# Tuning a nanobody against the SufBD protein PH0883

The target is the iron-sulfur cluster assembly SufBD family protein PH0883 from Pyrococcus horikoshii.

Target sequence: MLLNGEDGSMTIKINHVKEYEALVEIYKKEGLDTSLFGNRIAAIIISGDKIIGLNSVPGVKIRGEEVENGVKADIEIADNVKLPFPIHLCTGYLRSEGYQKVIFNIKIGKNSIVKFTSHCIFPYAKDFSHEALTSIKVGENSWVSYEDEHIHGEGVRMISKTEIELNKNARYTGKFSLTKHRAKELKLEMIANLGERSVLELESKVKAVKDDSVEVREVAYLKGAYSRANLKSTVIAFDEARANVVNEAYGFGDYAKGHVECHEIVKGNADVQTVPLLRVKNDKAELTHEASIGRINEAQLMQLMAKGLTDEEATELIIRGLLGEY

Starting nanobody, numbered sequentially along the chain: EVQLVESGGGLVQPGGSLTLSCAASGFTFSSYALAWYRQAPGKKRELVAGITSGGSTVYMDSVKGRFTISRDNAKNSVYLQMNSLRAEDTAVYYCAAKLWYRGSFDYWGQGTLVTVSS

Predicted complex (target, then binder):
């Protein structure tokens, strides 16, 4: 049954209050922003295959449909909308085992400025598969920011596929982060088509530990004249983890400009492979790449520990140095 | 069964010398970093000396120039030569081993007491 939030009124199903409150407590525990559950925030709150919270605001329509093993949501932002607060997308699964599929179709009108804050909340997962399909279409002259931070248990298998379409002068900034919790098995794919004078910035950060397996693929098709893309992937891999990162850029438009940047930090026997694929299809287009691979030095680690740091503290300091984030 | 067995502790006068030994079994010794820790009553346990799997050594500041850590992979043993001993070196000394890329030491010995007293 769809929750009614079409007119911008806050709608929360009462018979799901305990599950809603459990999600809020997880946000508190993990240091996430609980103001995202406020009455003035356009939001869809999912747990399992149920919509447990739904709110639209002026200029934003959110319609959700409960489907087998998940939720399908359509999110529409009108023309000329500048939101003071983020749109909140919360995808929860509070059981230890199962499967969830979520489909988001997002359309932003012309001349609009919006931010999405997305969280996937799977803290107790031991044997859980999650599939996410996201389509984002950004109208002319609009600016979208999309931040995605995940909280996972020890046994999540995640496949996430995102398609982004940027119309003339549109801008999209996307960030994905899974660094504080177990990746286990992660497949991310993001494909973007850039119109004239559009701008894409994507950043992903993943930490892989133990026997984790991570695959990341980010693709930019710079079709319009003066389109610009910057793709940045950071992978930190410990133990026996395996990561494969493929960043692709295709320069079709006159004066299209793309940059691909991969940073890998390795500790132990982890295996990280990165593959930039750059294809210039227009002699007025420019595509560049940068890659760095840093390995944590055993002697340096022990030297810091002899000065009183814990292994974790010393490791963190070395990582910051290798990434240039001082 | 994994074991780290320290030996060589005892009573020694200030300015004296002592050699601690730690015999290891039950794991691939050459792959591990080794360390000597110490703990005096009422104090935090502190890393005294460490040696990497590749043989590089590190020392806490107060023991540099006086203590020497070494390892013998053929004998699965790590040693701590302690010279010019001082009263503040009095502690229980522990041998520890870790795969260096893990967050904590994997294995610890039971400890051996070193007392520096006249």
């Amino acid at each position: 049954m769809l929750l009614n939030g079409e007119d911008g009124s806050m709608t929360i199903k009462i018979n799901h209050v305990k599950e809603y409150e459990a999600l809020v407590e997880i946000y508190k525990k993990e240091g996430l922003d609980t103001s995202l559950f406020g009455n003035r925030i356009a939001a869809i709150i999912i747990s399992g295959d149920k919509i447990i919270g739904l709110n639209s605001v002026p200029g934003v329509k959110i319609r959700g449909e409960e489907v087998e093993n998940g939720v399908k949501a359509d999110i529409e932002i009108a023309d000329n909308v500048k939101l003071p607060f983020p749109i909140h997308l919360c995808t929860g699964y509070l059981r230890s085992e199962g499967y969830q599929k979520v489909i988001f179709n997002i359309k932003i009108g012309k001349n609009s400025i919006v931010k999405f804050t997305s969280h996937c909340i799977f803290p107790y997962a031991k044997d859980f598969s999650h599939e996410a399909l996201t389509s984002i279409k950004v109208g002319e002259n609009s600016w979208v920011s999309y931040e995605d931070e995940h909280i996972h248990g020890e046994g999540v298998r995640m496949i996430s596929k995102t398609e982004i379409e940027l119309n003339k002068n549109a801008r999209y900034t996307g960030k994905f982060s899974l660094t504080k919790h177990r990746a286990k098995e992660l497949k991310l794919e993001m494909i973007a088509n850039l119109g004239e004078r559009s701008v894409l910035e994507l950043e992903s950060k993943v930490k892989a530990v133990k026997d984790d397996s991570v695959e990341v693929r980010e693709v930019a098709y710079l079709k319009g004249a003066y389109s610009r893309a910057n793709l940045k992937s950071t992978v930190i891999a410990f133990d026996e983890a395996r990561a494969n990162v493929v960043n692709e850029a295709y320069g079709f438009g006159d004066y299209a400009k793309g940059h691909v940047e991969c940073h890998e930090i390795v500790k132990g026997n982890a295996d990280v492979q990165t593959v930039p694929l750059l294809r210039v299809k227009n002699d007025k287009a420019e595509l560049t790449h940068e890659a760095s691979i840093g390995r944590i030095n055993e002697a340096q680690l022990m030297q810091l520990m002899a000065k009183g740091l814990t292994d974790e503290e010393a490791t963190e300091l070395i990582i910051r140095g290798l990434l240039g984030e001082y | 069964e994994v074991q780290l067995v320290e030996s060589g502790g005892g009573l020694v006068q200030p300015g004296g010398s002592l050699t601690l030994s730690c015999a290891a079994s039950g794991f691939t010794f050459s792959s591990y970093a080794l360390a000597w820790y110490r703990q005096a009553p009422g104090k935090k346990r502190e890393l005294v000396a460490g040696i990497t799997s590749g043989g590089s050594t590190v020392y806490m500041d107060s023991v540099k120039g006086r203590f020497t850590i070494s390892r013998d992979n053929a004998k699965n043993s790590v040693y701590l030569q302690m010279n010019s001993l001082r009263a503040e070196d009095t502690a229980v000394y522990y041998c520890a081993a870790k795969l260096w890329y893990r967050g904590s030491f994997d294995y610890w010995g039971q400890g051996t007491l070193v007392t520096v007293s006249s």

All structures and outcomes here are a model's predictions, and none has been checked by experiment.

## CDR3 around the target's Met305 and Asp311

Under A97K+K98I+F105Y, predicted binding to the target is worse. In the starting nanobody, Lys98 forms a salt bridge with the target's Asp311, Phe105 rests against the target's Met305, and Ala97 has no lasting contact. The model cannot place the variant reliably, so its contacts are unknown. Isoleucine cannot make that salt bridge, which is one plausible cost, but any of the three mutations could be responsible. The starting design remains the incumbent, the one to beat.

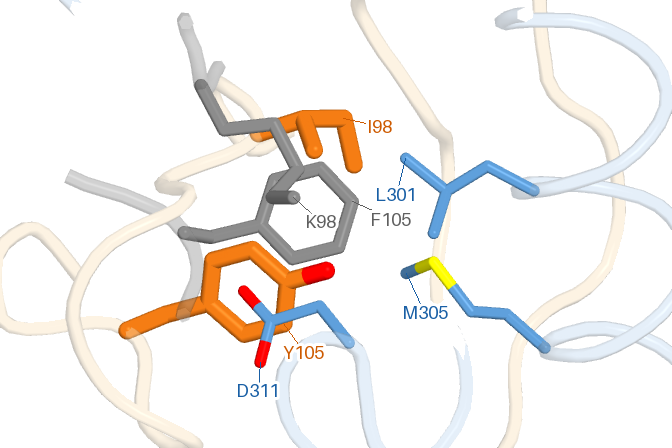
K98I and F105Y near the target's Leu301, Met305 and Asp311, with the old binder overlaid on the new pose, old side chains in gray, new ones in orange and target residues in blue. Dashes in these pictures mark polar contacts in a single prediction; the description keeps to bonds found in a majority of the models.

Variant A35G+G103K+F105W is predicted to enhance affinity. In CDR3, Gly103 only grazes the target's Asp311, whereas Lys103 lies against the target's Glu312 and pairs with its negative charge. Trp105 offers a broader aromatic face to the target's greasy Met305, while CDR1 position 35 has no stable contact before or after. In the nanobody's framework, Asp61 gains a salt bridge to the target's Lys307, although Lys64 now sits near that same positive charge. No single mutation can claim the gain, and all three enter the new incumbent.

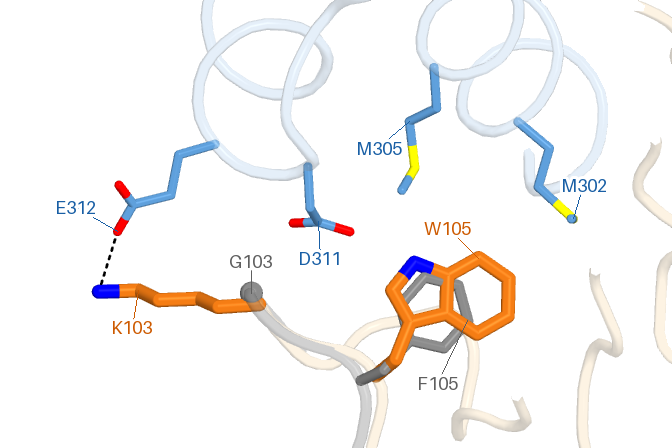
G103K and F105W beside the target's Met302, Met305, Asp311 and Glu312.

## The loops facing the target's Glu298, Asp311 and Glu312

The model flags A33T as possibly neutral for affinity. This CDR1 position touches the target's Met302 either way, and threonine's hydroxyl adds a hydrogen bond to the target's Glu298. The nanobody's Tyr101 also gains one, to the target's Glu240. In CDR2, however, Ser53 loses its hydrogen bonds to Glu298 and Thr52 comes off the target's Ala299. It looks like an even trade, and the incumbent stays.

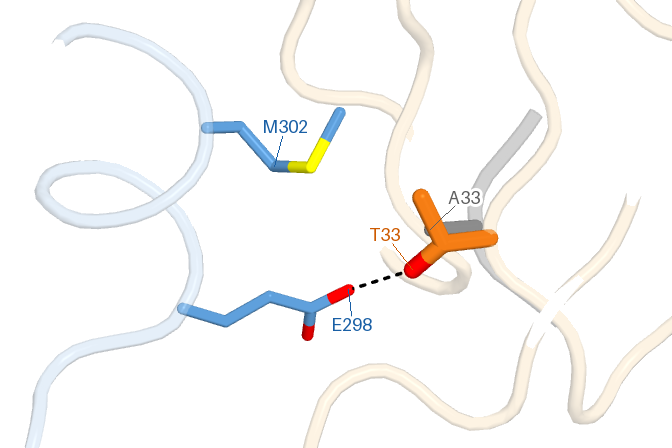
A33T with the target's Glu298 and Met302.

With K64E+S104G, modelled binding is essentially unaffected. Framework Glu64 removes the positive charge near the target's Lys307 without forming a contact of its own. Gly104 makes a backbone hydrogen bond to the target's Asp311 that serine lacks, and the nanobody's Arg102 pairs with the target's Glu240. Those gains may be offset by packing lost at the nanobody's Ala33, Trp100 and Lys103. Neither mutation is kept.

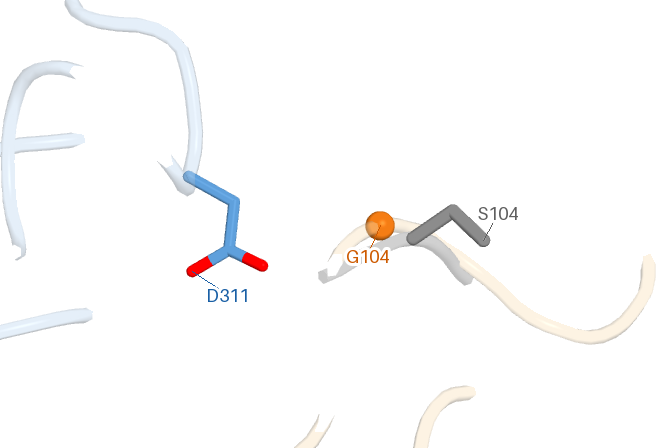
S104G next to the target's Asp311.

Variant T52M is computed to lower affinity. Thr52 in CDR2 sits against the target's Glu298 and Ala299, and the longer methionine also reaches the target's Met302. Meanwhile, the nanobody's Ala33 loses its contact with Met302 and its Ser53 loses the hydrogen bonds to Glu298, this time with no replacement. The extra bulk probably crowds these neighbors. The incumbent keeps threonine.

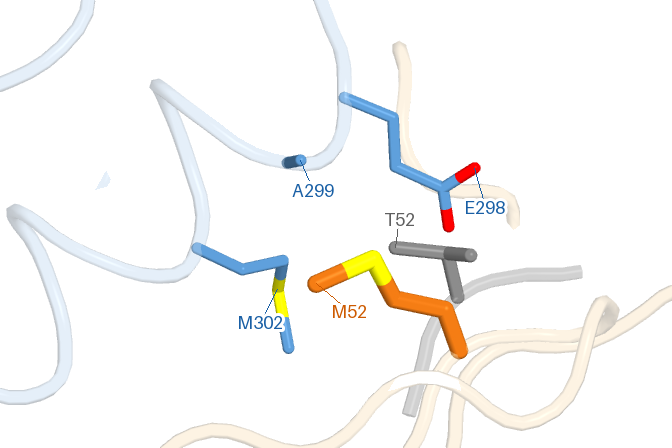
T52M against the target's Glu298, Ala299 and Met302.

The prediction for S56T+D61E+K103G suggests little change in affinity. In CDR2, Thr56 adds a methyl group and turns a glancing touch on the target's Ala299 into packing. Framework Glu61 loses the salt bridge to the target's Lys307, while the nanobody's Lys64 is no longer near that like charge. Gly103 gives up the bridge to the target's Glu312. Neither bridge seems essential, though the other changes may compensate. The incumbent stands.

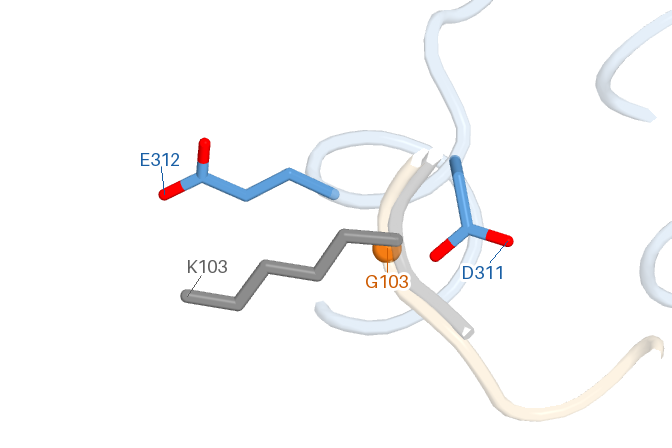
K103G near the target's Asp311 and Glu312.

## CDR1 and CDR2 along the target's Glu298 helix

Under A33T+S53R, predicted binding is better. Thr33 again hydrogen-bonds to the target's Glu298, and the nanobody's Tyr101 to the target's Glu240. Arg53 keeps the backbone hydrogen bond that serine makes to Glu298, and its long, positive side chain adds packing and a salt bridge there. The nanobody's Asp61 loses its bridge to the target's Lys307.

Because A33T alone is neutral against the same incumbent, S53R makes the difference here, though it may need Thr33 beside it. Both mutations are carried forward.

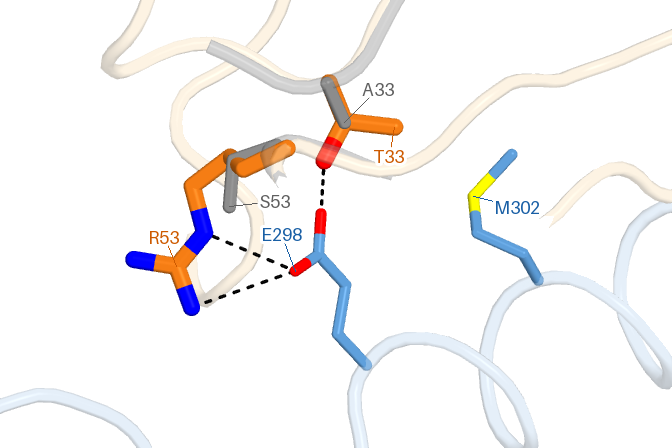
A33T and S53R around the target's Glu298 and Met302.

Variant S56Y+K64E is expected to preserve affinity. Where the nanobody's Ser56 just brushes the target's Ala299, tyrosine covers it and both packs against and hydrogen-bonds to the target's Gln303. Framework position 64 has no lasting contact in either form. The nanobody's Thr52, Trp100 and Tyr101 all give up some contact, which may cancel the ring's contribution. The variant is set aside.

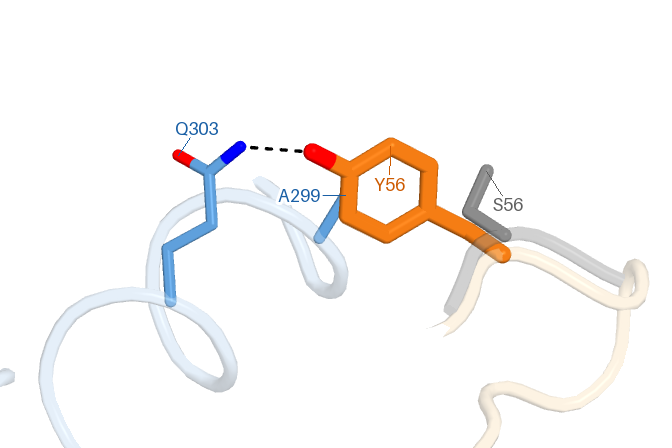
S56Y beside the target's Ala299 and Gln303.

R53K is flagged by the model as possibly making no difference to affinity. Lysine keeps the charge but hardly reaches the target's Glu298, losing arginine's salt bridge, packing and backbone hydrogen bond. The nanobody's Thr52 also slips off the target's Ala299, while its Asp61 regains the bridge to the target's Lys307. That bridge, and Thr33's continuing hold on Glu298, may cushion the loss. Arg53 stays in the incumbent.

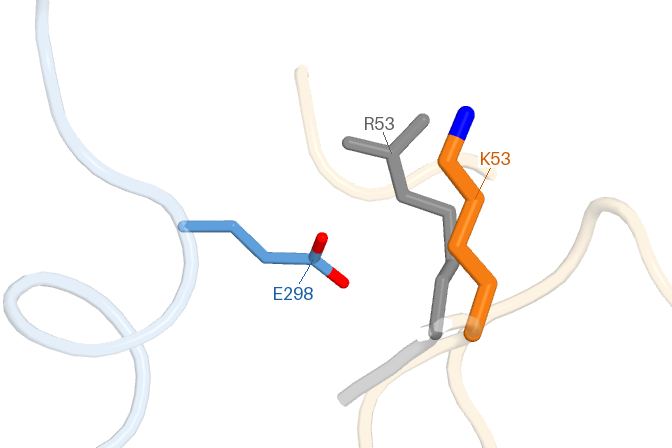
R53K facing the target's Glu298.

## CDR3 and its neighboring loops

Under K103P+S104N, computed binding is about the same. In the current incumbent, Lys103 only skims the target's Asp311 and Glu312, so there may be little to lose by removing its charge. Proline's compact ring nestles against both, and nanobody position 104 makes no stable contact as serine or asparagine. Neither mutation is adopted.

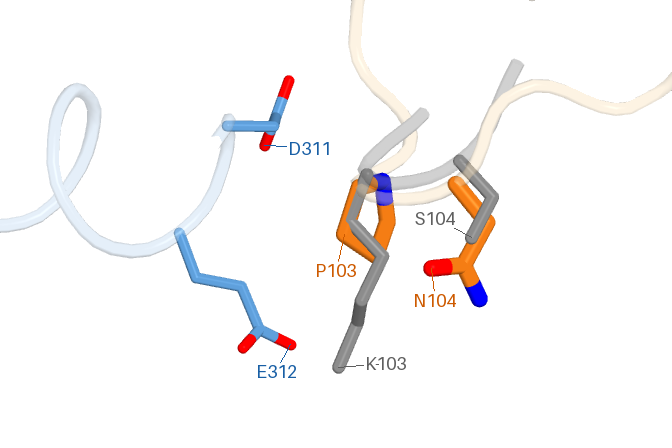
K103P and S104N near the target's Asp311 and Glu312.

Variant T33S is modelled as affinity-preserving. Serine retains the hydrogen bond to the target's Glu298 and the contact with its Met302, suggesting that threonine's methyl group is dispensable. Elsewhere, the nanobody's Lys98 gains packing against the target's Met305, while its Val58, Tyr101 and Trp105 each lose some contact. The incumbent retains Thr33.

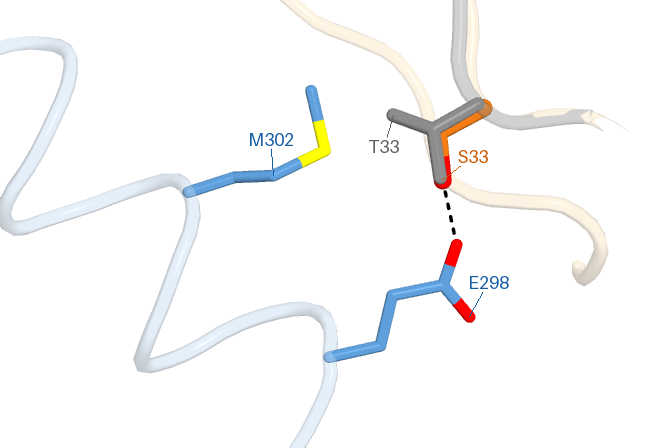
T33S with the target's Glu298 and Met302.

The model flags L99I as a possible affinity gain. Neither leucine nor isoleucine at this CDR3 position touches the target consistently. The nanobody's Asp61 recovers its salt bridge to the target's Lys307, but that also happens with R53K for no net benefit, so the contacts do not clearly explain the result. Isoleucine branches closer to the backbone and might steady the loop. L99I joins the incumbent.

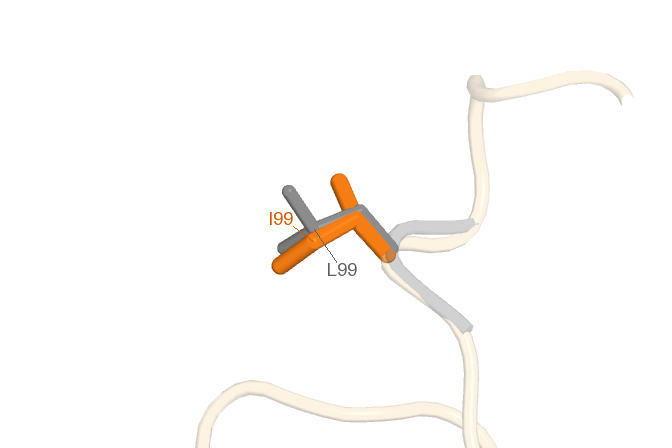
L99I in the nanobody, with no target residue close enough to draw.

Under T52Y+K98R+K103N, predicted binding is far worse. In the incumbent, Thr52 lies against the target's Glu298 and Ala299, Lys98 pairs with the target's Asp311, and Lys103 touches the target's Glu312. No dependable pose emerges for the variant. Tyrosine may be too large at position 52, as methionine seems to be, and arginine may fit position 98 poorly despite keeping the charge. Their effects cannot be separated, and the incumbent stays.

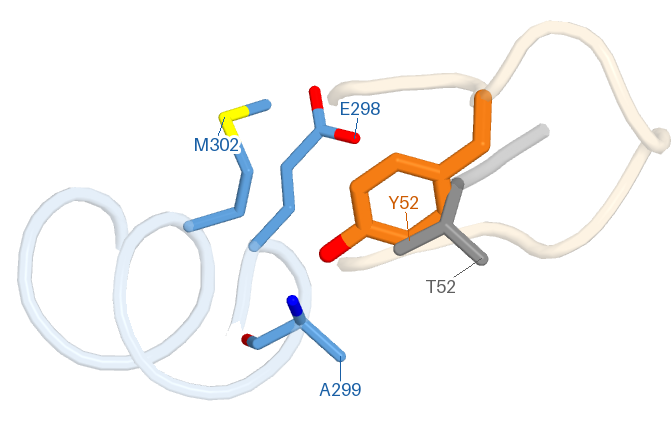
T52Y near the target's Glu298, Ala299 and Met302.

Variant K103N, on its own, is predicted to preserve affinity. Asparagine keeps lysine's contact with the target's Glu312, adds a hydrogen bond to it and also meets the target's Asp311. The nanobody's Tyr101 gains packing against the target's Asn269. This tolerance points to T52Y, K98R or the combination as the cause of the previous large drop. The incumbent keeps Lys103.

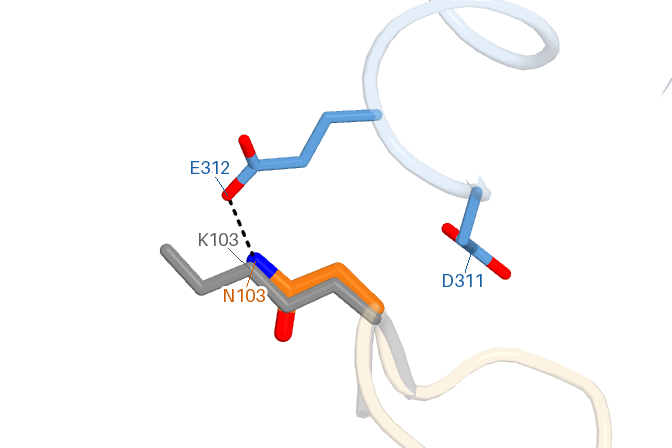
K103N beside the target's Asp311 and Glu312.

## The interface as a whole

The best design overall carries A33T+A35G+S53R+L99I+G103K+F105W. It is predicted to bind far better than the starting nanobody, with moderate confidence in the modelled interface.

Final sequence: EVQLVESGGGLVQPGGSLTLSCAASGFTFSSYTLGWYRQAPGKKRELVAGITRGGSTVYMDSVKGRFTISRDNAKNSVYLQMNSLRAEDTAVYYCAAKIWYRKSWDYWGQGTLVTVSS

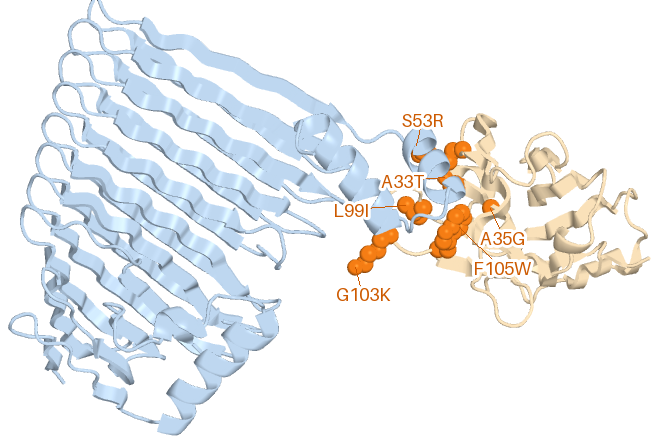
The final complex, with the target in pale blue, the nanobody in pale orange and side chains that differ from the start as orange spheres.

The predictions favor a binder that covers the target's helix from Glu298 to Lys307. For Glu298, they favor a small hydroxyl-bearing residue at nanobody position 33 together with a positive one at 53. The target's Ala299, Met302, Met305 and Ala306 call for nonpolar packing, supplied by the nanobody's Leu47, Thr52, Val58 and aromatic Trp105.

In CDR3, the favored design keeps Lys98 against the target's Asp311. The rings of its Trp100 and Tyr101 extend the interface around the target's Lys267, although no variant tests them. Isoleucine is preferred to leucine at nanobody position 99, despite having no consistent contact, while positions 56, 64, 103 and 104 appear tolerant.

The predictions argue against bulk at nanobody position 52 and, less certainly, against replacing Lys98, which is only ever changed alongside other residues. They also give little reward for a new contact that comes at the expense of existing ones.